Designing a minibinder for a DUF3052 domain-containing protein from Bacillaceae

Target sequence: MHPLLKKMNYKNQSSVYVIKAPKEFETQMKEIADETTLLKDLNTDEKIGFVIVFCYEKADVEPHAQKIMPRLEEEALVWFAYPKKSSKRYKSDISRDTGWEPLGHTGFEPVRQVAIDEDWSALRFKNVDDIKTLTRNKKMTLSEKGKARKS

Starting binder: QPLRTPEAREAYRILRRQFPGYPDEILREAARNAAEDGEAENLRRALRAGNREQLFRIMELALGPEYGLEIQ

Structure prediction before any mutation:
């Protein structure tokens, strides 16, 4: 299994969506495409079982969330990638803790962070209803449903 | 699994001291993942500030929901 897919908890979903990937990520995408069907856009009606969407700035988050979240299969793996603070190639207003409010509005919470490469980290998001133990305090919780669980 | 970098070993020392009730394998995995994602400096900052919630957040995101962690 491709190392990045293993790190991102890939479970042999039939298609891997990789959305808005930077040009320097193309080598990894070719390697992943040898193992599974890789799709680069969201223009089909197909359900999504596994997606990595690259966000370069806060304004990217909500449009992608609006397209992705209604199409998710049950237990889909949803990764939002963002530039690391240490990146010399990208400057962003997104961080681990900042820019994710639109995903909270859809009832999703971050549950895992991984490094993709020297420039990119990714956060895995999960529907709060599928999270058995919500471990963060209320002020760090994005969704209204998650905040209510902390009251 | 061995901790191969100074950053991973430092992260492990911080997490082990702060969360000694967790299995050693879990602490090592969290430390490796946090270091790989460049979070070692954030662990140091959170430790210096006494911000246990941030230490736990870094650990929780390094492991994911499958480990069933709870804040103490």
């Amino acid at each position: 299994m491709h190392p990045l897919l293993k790190k991102m908890n890939y479970k042999n979903q039939s298609s891997v969506y990789v959305i808005k990937a930077p040009k320097e990520f193309e080598t990894q995408m070719k390697e992943i495409a040898d193992e599974t069907t890789l799709l680069k856009d969201l223009n089909t009606d197909e359900k999504i079982g596994f997606v990595i969407v690259f966000c370069y700035e806060k304004a990217d988050v909500e449009p992608h969330a609006q397209k992705i979240m209604p199409r998710l299969e049950e237990e889909a793996l949803v990764w939002f990638a963002y530039p690391k603070k240490s990146s010399k190639r990208y400057k962003s207003d997104i961080s681990r803790d900042t820019g994710w409010e639109p995903l909270g509005h859809t009832g999703f919470e971050p549950v895992r962070q991984v490094a993709i490469d020297e420039d990119w980290s990714a956060l895995r998001f999960k529907n709060v209803d599928d999270i058995k133990t919500l471990t963060r305090n209320k002020k760090m919780t994005l969704s209204e449903k998650g905040k209510a669980r902390k009251s | 699994q061995p901790l191969r970098t100074p950053e991973a070993r430092e992260a492990y020392r911080i997490l082990r001291r702060q969360f000694p009730g967790y299995p050693d394998e879990i602490l090592r995995e969290a430390a490796r993942n946090a270091a790989e994602d460049g979070e070692a400096e954030n662990l140091r900052r959170a430790l210096r500030a006494g911000n246990r919630e941030q230490l736990f957040r870094i650990m929780e995101l390094a492991l994911g929901p499958e480990y069933g962690l709870e804040i103490q």

All structures and binding outcomes here are computed predictions, not measurements.

1. Compared with the starting design, does L61W+L69T improve binding? Prediction: No, binding declines sharply. Binder L61, in helix 4, lies against target R96, P110, V111 and R112 and forms a backbone hydrogen bond with target Q113, while loop residue L69 only grazes target T133 and T135. The candidate has no reliable modelled placement. Tryptophan may crowd the leucine's site, though either edit could be responsible.

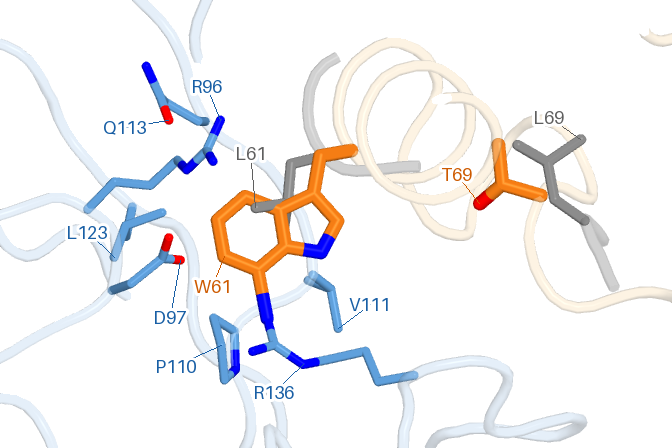
L61W+L69T near target R96, P110, V111 and Q113, with old side chains gray, new ones orange and target residues blue. Only one of the repeated predictions is pictured each time, with dashes for its possible hydrogen bonds; only those that persist from model to model count as bonds in the text.

2. Is L61P a gain, a loss or neutral for binding? Prediction: A large loss. No dependable binding arrangement emerges. Proline cannot reproduce leucine's shape, lacks a backbone NH and tends to disrupt helices, so it probably disturbs both the packing and the pairing with target Q113.

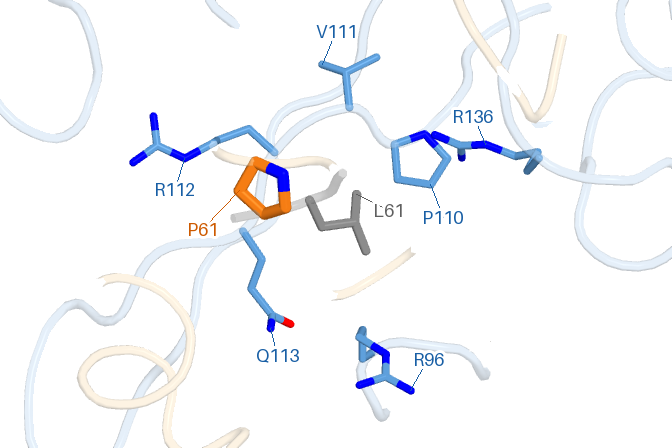
L61P, overlaid on the earlier pose, near target P110, V111, R112 and Q113.

3. Imagine changing only G68K: how would affinity compare? Prediction: Higher affinity. Neither glycine nor lysine at this loop position holds a steady contact with the target, and binder D37 stops resting against target V114. The contacts do not explain the gain. This candidate becomes the best design so far.

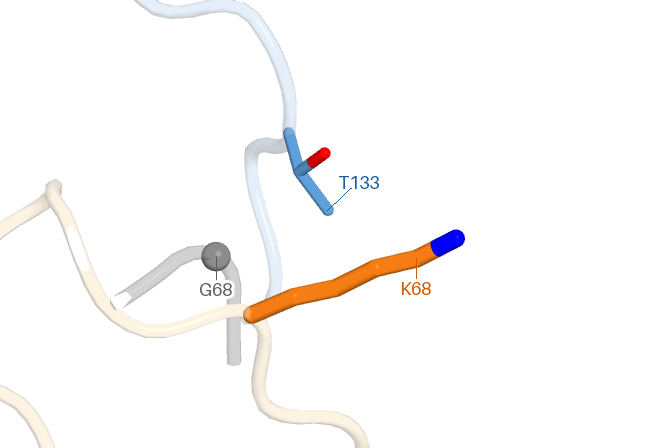
G68K with target T133.

4. Against the best design so far, does E36R+N42G+F56D+E66M bind better? Prediction: No, far worse. Binder E36 (helix 2) and E66 (loop) form salt bridges with target K7 and R124, F56 (helix 4) leans on target T135, and N42 (helix 3) brushes target R96. After the edits, the binder cannot be placed with confidence. Facing a lysine with arginine could be costly, but no edit is isolated.

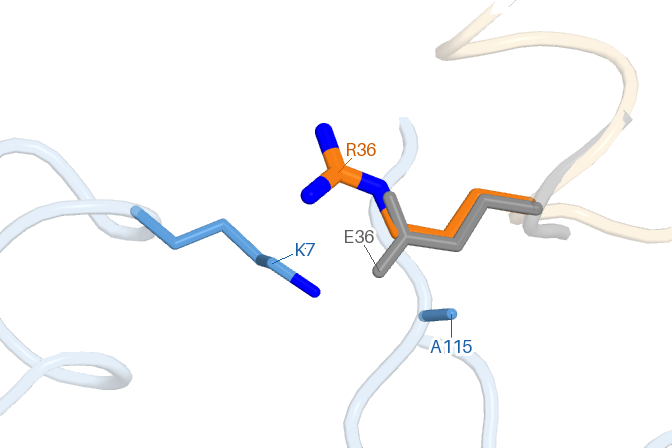
E36R, overlaid on the earlier pose, with target K7 and A115.

5. Which label fits E39L: gain, loss or neutral? Prediction: Loss, and a large one. Binder E39, in helix 3, lies along target R96, forms a salt bridge with it and hydrogen-bonds to target Q113. Leucine's side chain can make neither polar interaction, which likely explains why no trustworthy pose remains.

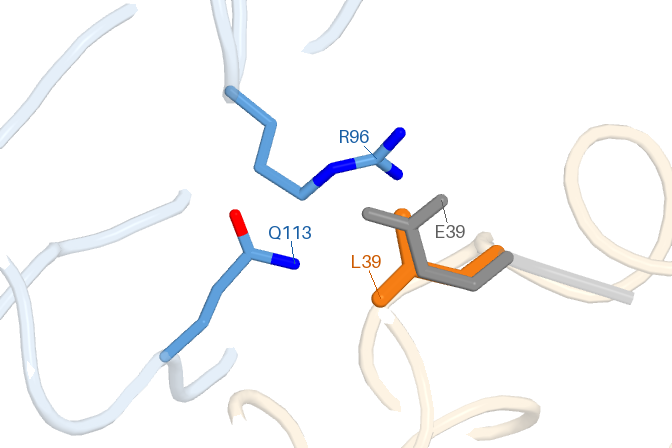
E39L, overlaid on the earlier pose, with target R96 and Q113.

6. Suppose the only edit is D37L: what happens to affinity? Prediction: Much lower affinity. Binder D37, in helix 2, hydrogen-bonds to target Q113, S121 and the backbone of A115. Leucine merely rests against target Q113, V114 and A115, the binder shifts, and its E39 loses the hydrogen bond to target Q113. The branched, nonpolar side chain may fit this strand surface poorly.

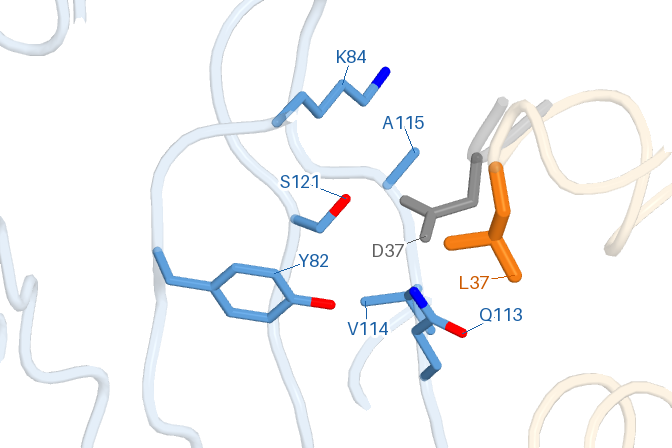
D37L beside target Q113, V114, A115 and S121.

7. Does D37A+N51D improve on the best design so far? Prediction: Yes, binding improves. Binder A37 touches target Q113 and hydrogen-bonds through its backbone to target S121, while binder E39 now also nestles against that glutamine. Loop position 51 has no lasting target contact before or after. Aspartate at 37 is therefore dispensable, although neither edit alone can take the credit. Both are carried forward.

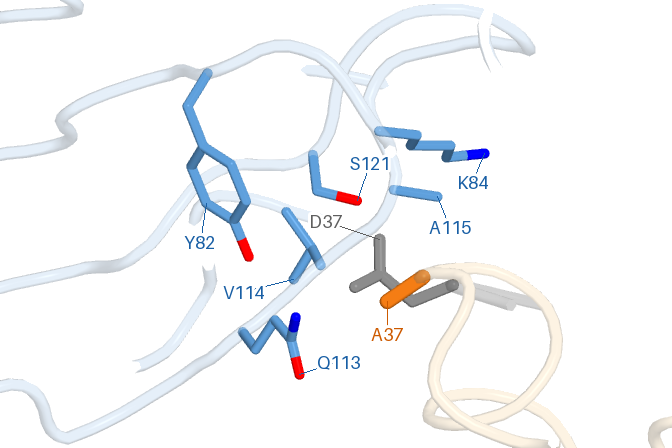
D37A beside target Q113, A115 and S121.

8. Would you call E60R a gain, a loss or neutral? Prediction: Neutral. Binder E60, in helix 4, hydrogen-bonds to target T135 and forms a salt bridge with target R136, whereas arginine only skims target V111. Binder E53 also lets go of target N137, but binder R57 is no longer close to the like-charged target R136, which may offset the losses. The edit is not kept.

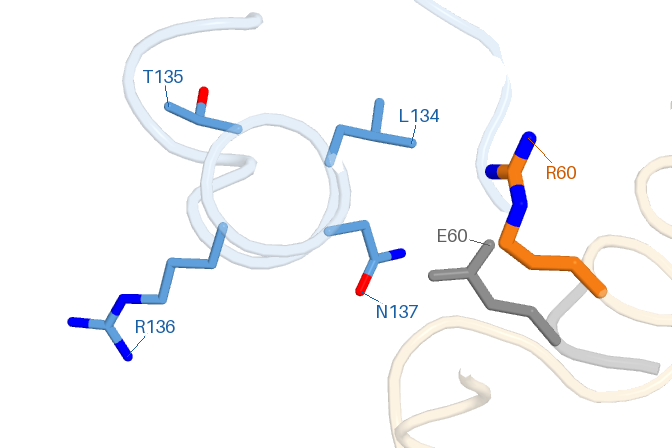
E60R near target T135, R136 and N137.

9. Picture the binder with P65R+E66D: how does its affinity compare? Prediction: Far lower. In the loop after helix 4, binder P65 sits against target V111 and R124, and E66 bonds with target N9 and R124. In a shifted pose, R65 touches target V111 and pairs with its backbone, D66 forms a salt bridge with target K126 instead, and binder E53 loses target N137. The new contacts apparently do not repay the rearrangement.

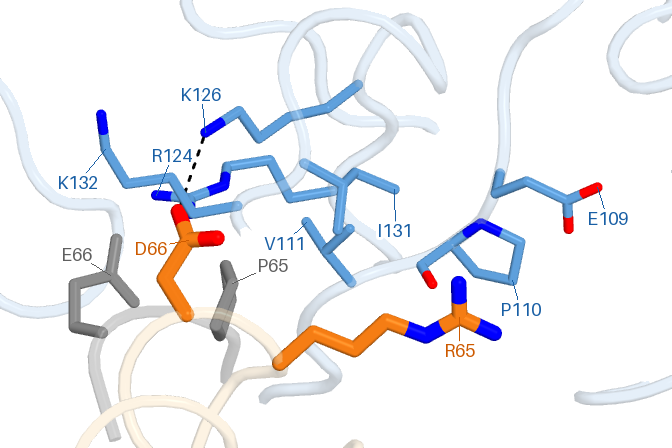
P65R+E66D near target V111, R124 and K126, with the old binder overlaid on the new pose.

10. Is binding improved by E39K+N42T+A62L+I71Y? Prediction: No, it falls steeply. The model finds no convincing complex. E39K puts a positive charge where glutamate pairs with target R96, a plausible cause given E39L. However, binder A62 in helix 4 also matters potentially, since its backbone bonds to target R112. Binder N42 and loop residue I71 have only glancing contact with target R96 and T135, respectively.

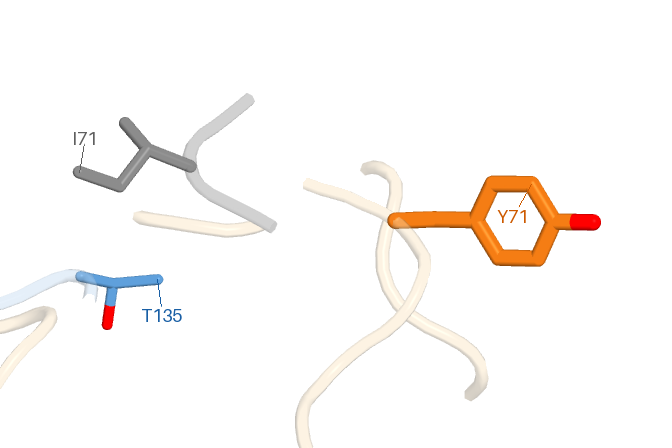
I71Y, overlaid on the earlier pose, with target T135.

11. Gain, loss or neutral: where does A37L+E66V fall? Prediction: A heavy loss. Leucine replaces the alanine beside target Q113 and S121, and valine removes the glutamate that bonds with target N9 and R124. The binder's position becomes uncertain. This echoes D37L, though E66V may contribute.

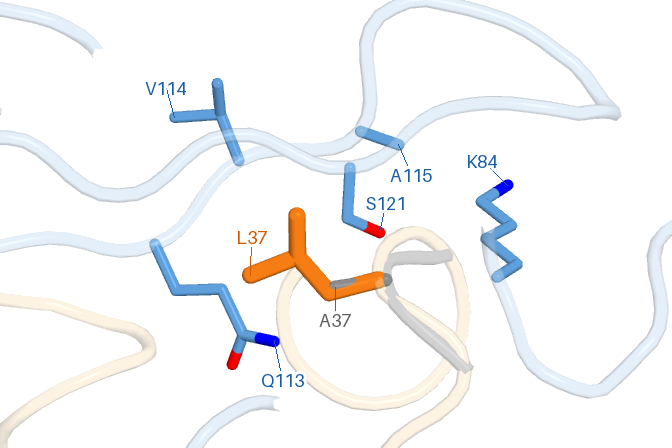
A37L, overlaid on the earlier pose, beside target Q113, A115 and S121.

12. If the edits are A37W+N42D+Q54K+E66D, how does affinity change? Prediction: It rises. Binder W37 lies against target Q113 and hydrogen-bonds to its backbone, and D42 turns a faint contact into salt bridges with target K85 and R96. These gains plausibly outweigh the costs, though none is isolated. In helix 4, Q54K trades hydrogen bonds to target R96 and D97, and contact with target M140, for a like charge near R96. Binder D66 has no steady partner, and E39 loses its packing. All the edits are carried forward.

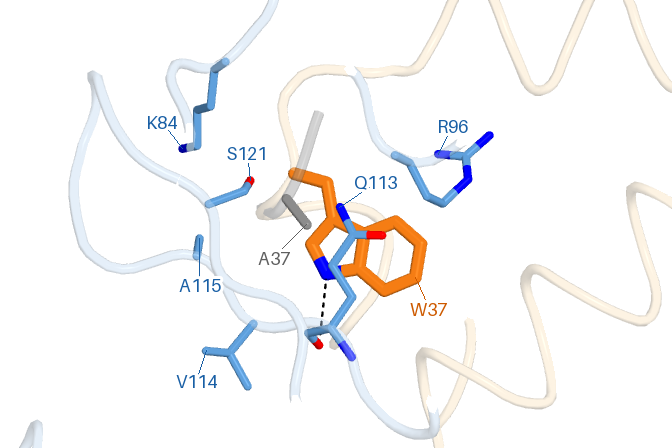
A37W near target K84, Q113 and S121.

13. Does D42H+E60L+L61Y+A62I bind better than the best design so far? Prediction: No, much worse. No credible docked structure results. The edits remove the acids that pair with target K85, R96 and R136, and enlarge the residues beside target V111 and R112. Another ring replacing binder L61 is suspect, but the blame cannot be divided.

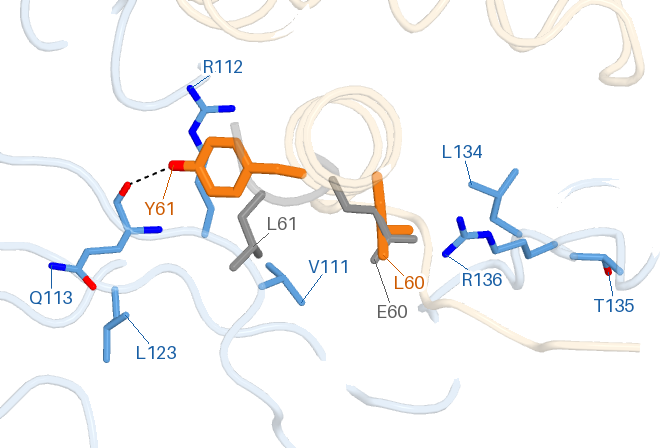
E60L+L61Y near target V111, R112, T135 and R136.

14. How would you label E36D+W37I for binding? Prediction: A large loss. Binder D36 keeps the salt bridge with target K7 but not the backbone hydrogen bond to target K84. Binder I37 touches target Q113 and V114 without tryptophan's hydrogen bond. The pose moves, and binder D42 loses target K85. Isoleucine may share leucine's poor fit, although the shorter acid could also matter.

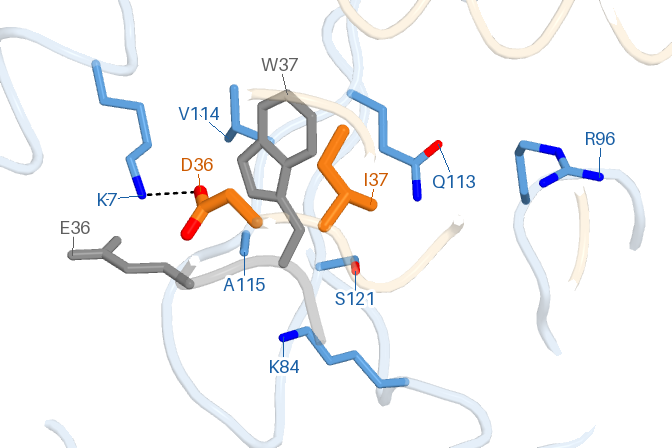
E36D+W37I near target K7, K84, Q113 and V114.

15. Consider K54L+I58F: how would affinity compare? Prediction: Much lower. Leucine removes the like charge near target R96 and makes only slight contact with target R96 and D97. Binder position 58, also in helix 4, rests against target R96 as either isoleucine or phenylalanine. These contacts leave the drop unexplained.

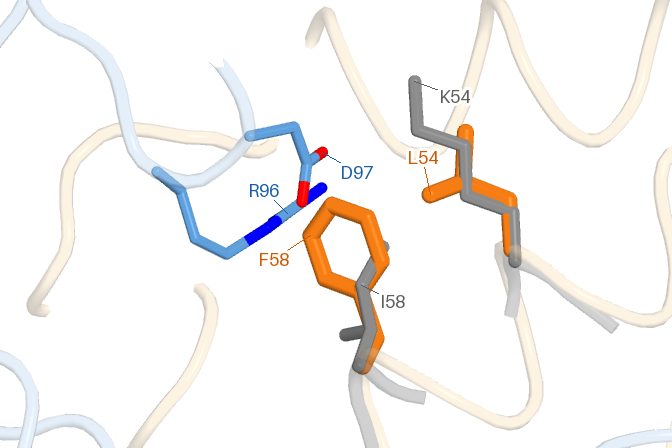
K54L+I58F near target R96 and D97, with the old binder overlaid on the new pose.

16. Does P65R improve binding? Prediction: No, binding declines. Binder P65 lies against target V111 and K126. Arginine bonds to the backbones of target P110 and V111 but also approaches the positive target R136. The pose shifts, and binder D66 gains a salt bridge with target K126. Charge repulsion or the loss of proline's rigidity may outweigh the added bonds.

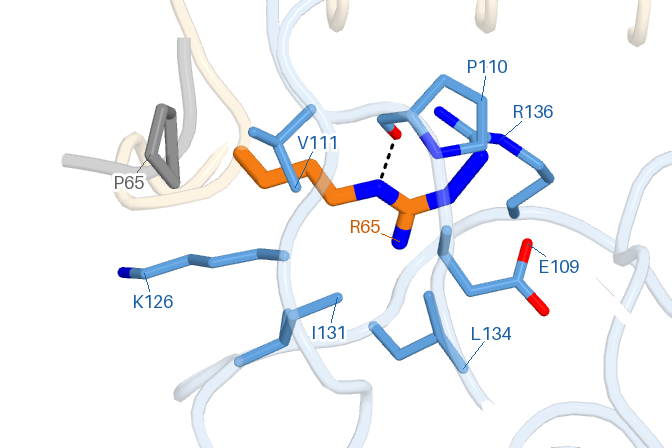
P65R near target P110, V111, K126 and R136.

The best design overall is candidate 12, which differs from the start by D37W+N42D+N51D+Q54K+E66D+G68K. It has a confidently modelled interface and is predicted to bind far better than the starting design.

Final binder: QPLRTPEAREAYRILRRQFPGYPDEILREAARNAAEWGEAEDLRRALRAGDREKLFRIMELALGPDYKLEIQ

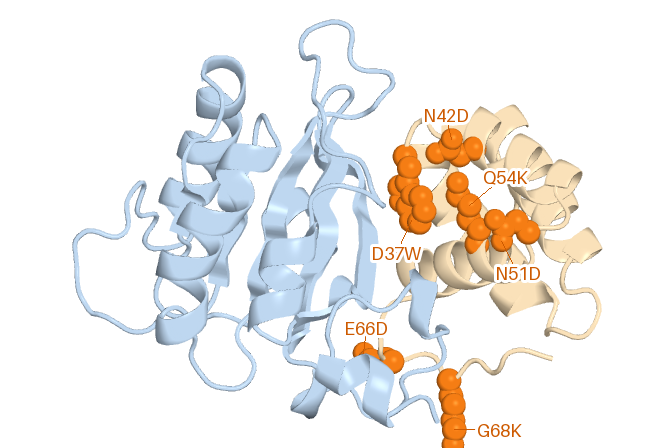
The final complex, with the target pale blue, the binder pale orange and side chains that differ from the start as orange spheres.

The predictions favor a binder that fits the target's P110 to Q113 strand and meets the surrounding positive charges with acids. Keep leucine at binder position 61, where proline fares badly alone and aromatic residues do so in combination. Keep glutamate at 39 for target R96 and Q113, and proline at 65 against target V111. Binder E36 and D42, facing target K7, K85 and R96, fit the same charge pattern, though neither is tested alone. Binder E53, R57, I58 and A62 complete the modelled interface, but their side-chain needs are less certain.

At binder position 37, alanine and tryptophan both appear in improved candidates, while leucine and isoleucine appear only in much poorer ones, so the predictions argue against branched aliphatic residues rather than size. Not every salt bridge is needed: binder position 60 tolerates a charge reversal, and position 66 loses its partner in the best design. Avoid edits that gain local contacts by displacing the binder, since every candidate with a shifted pose is predicted to bind worse.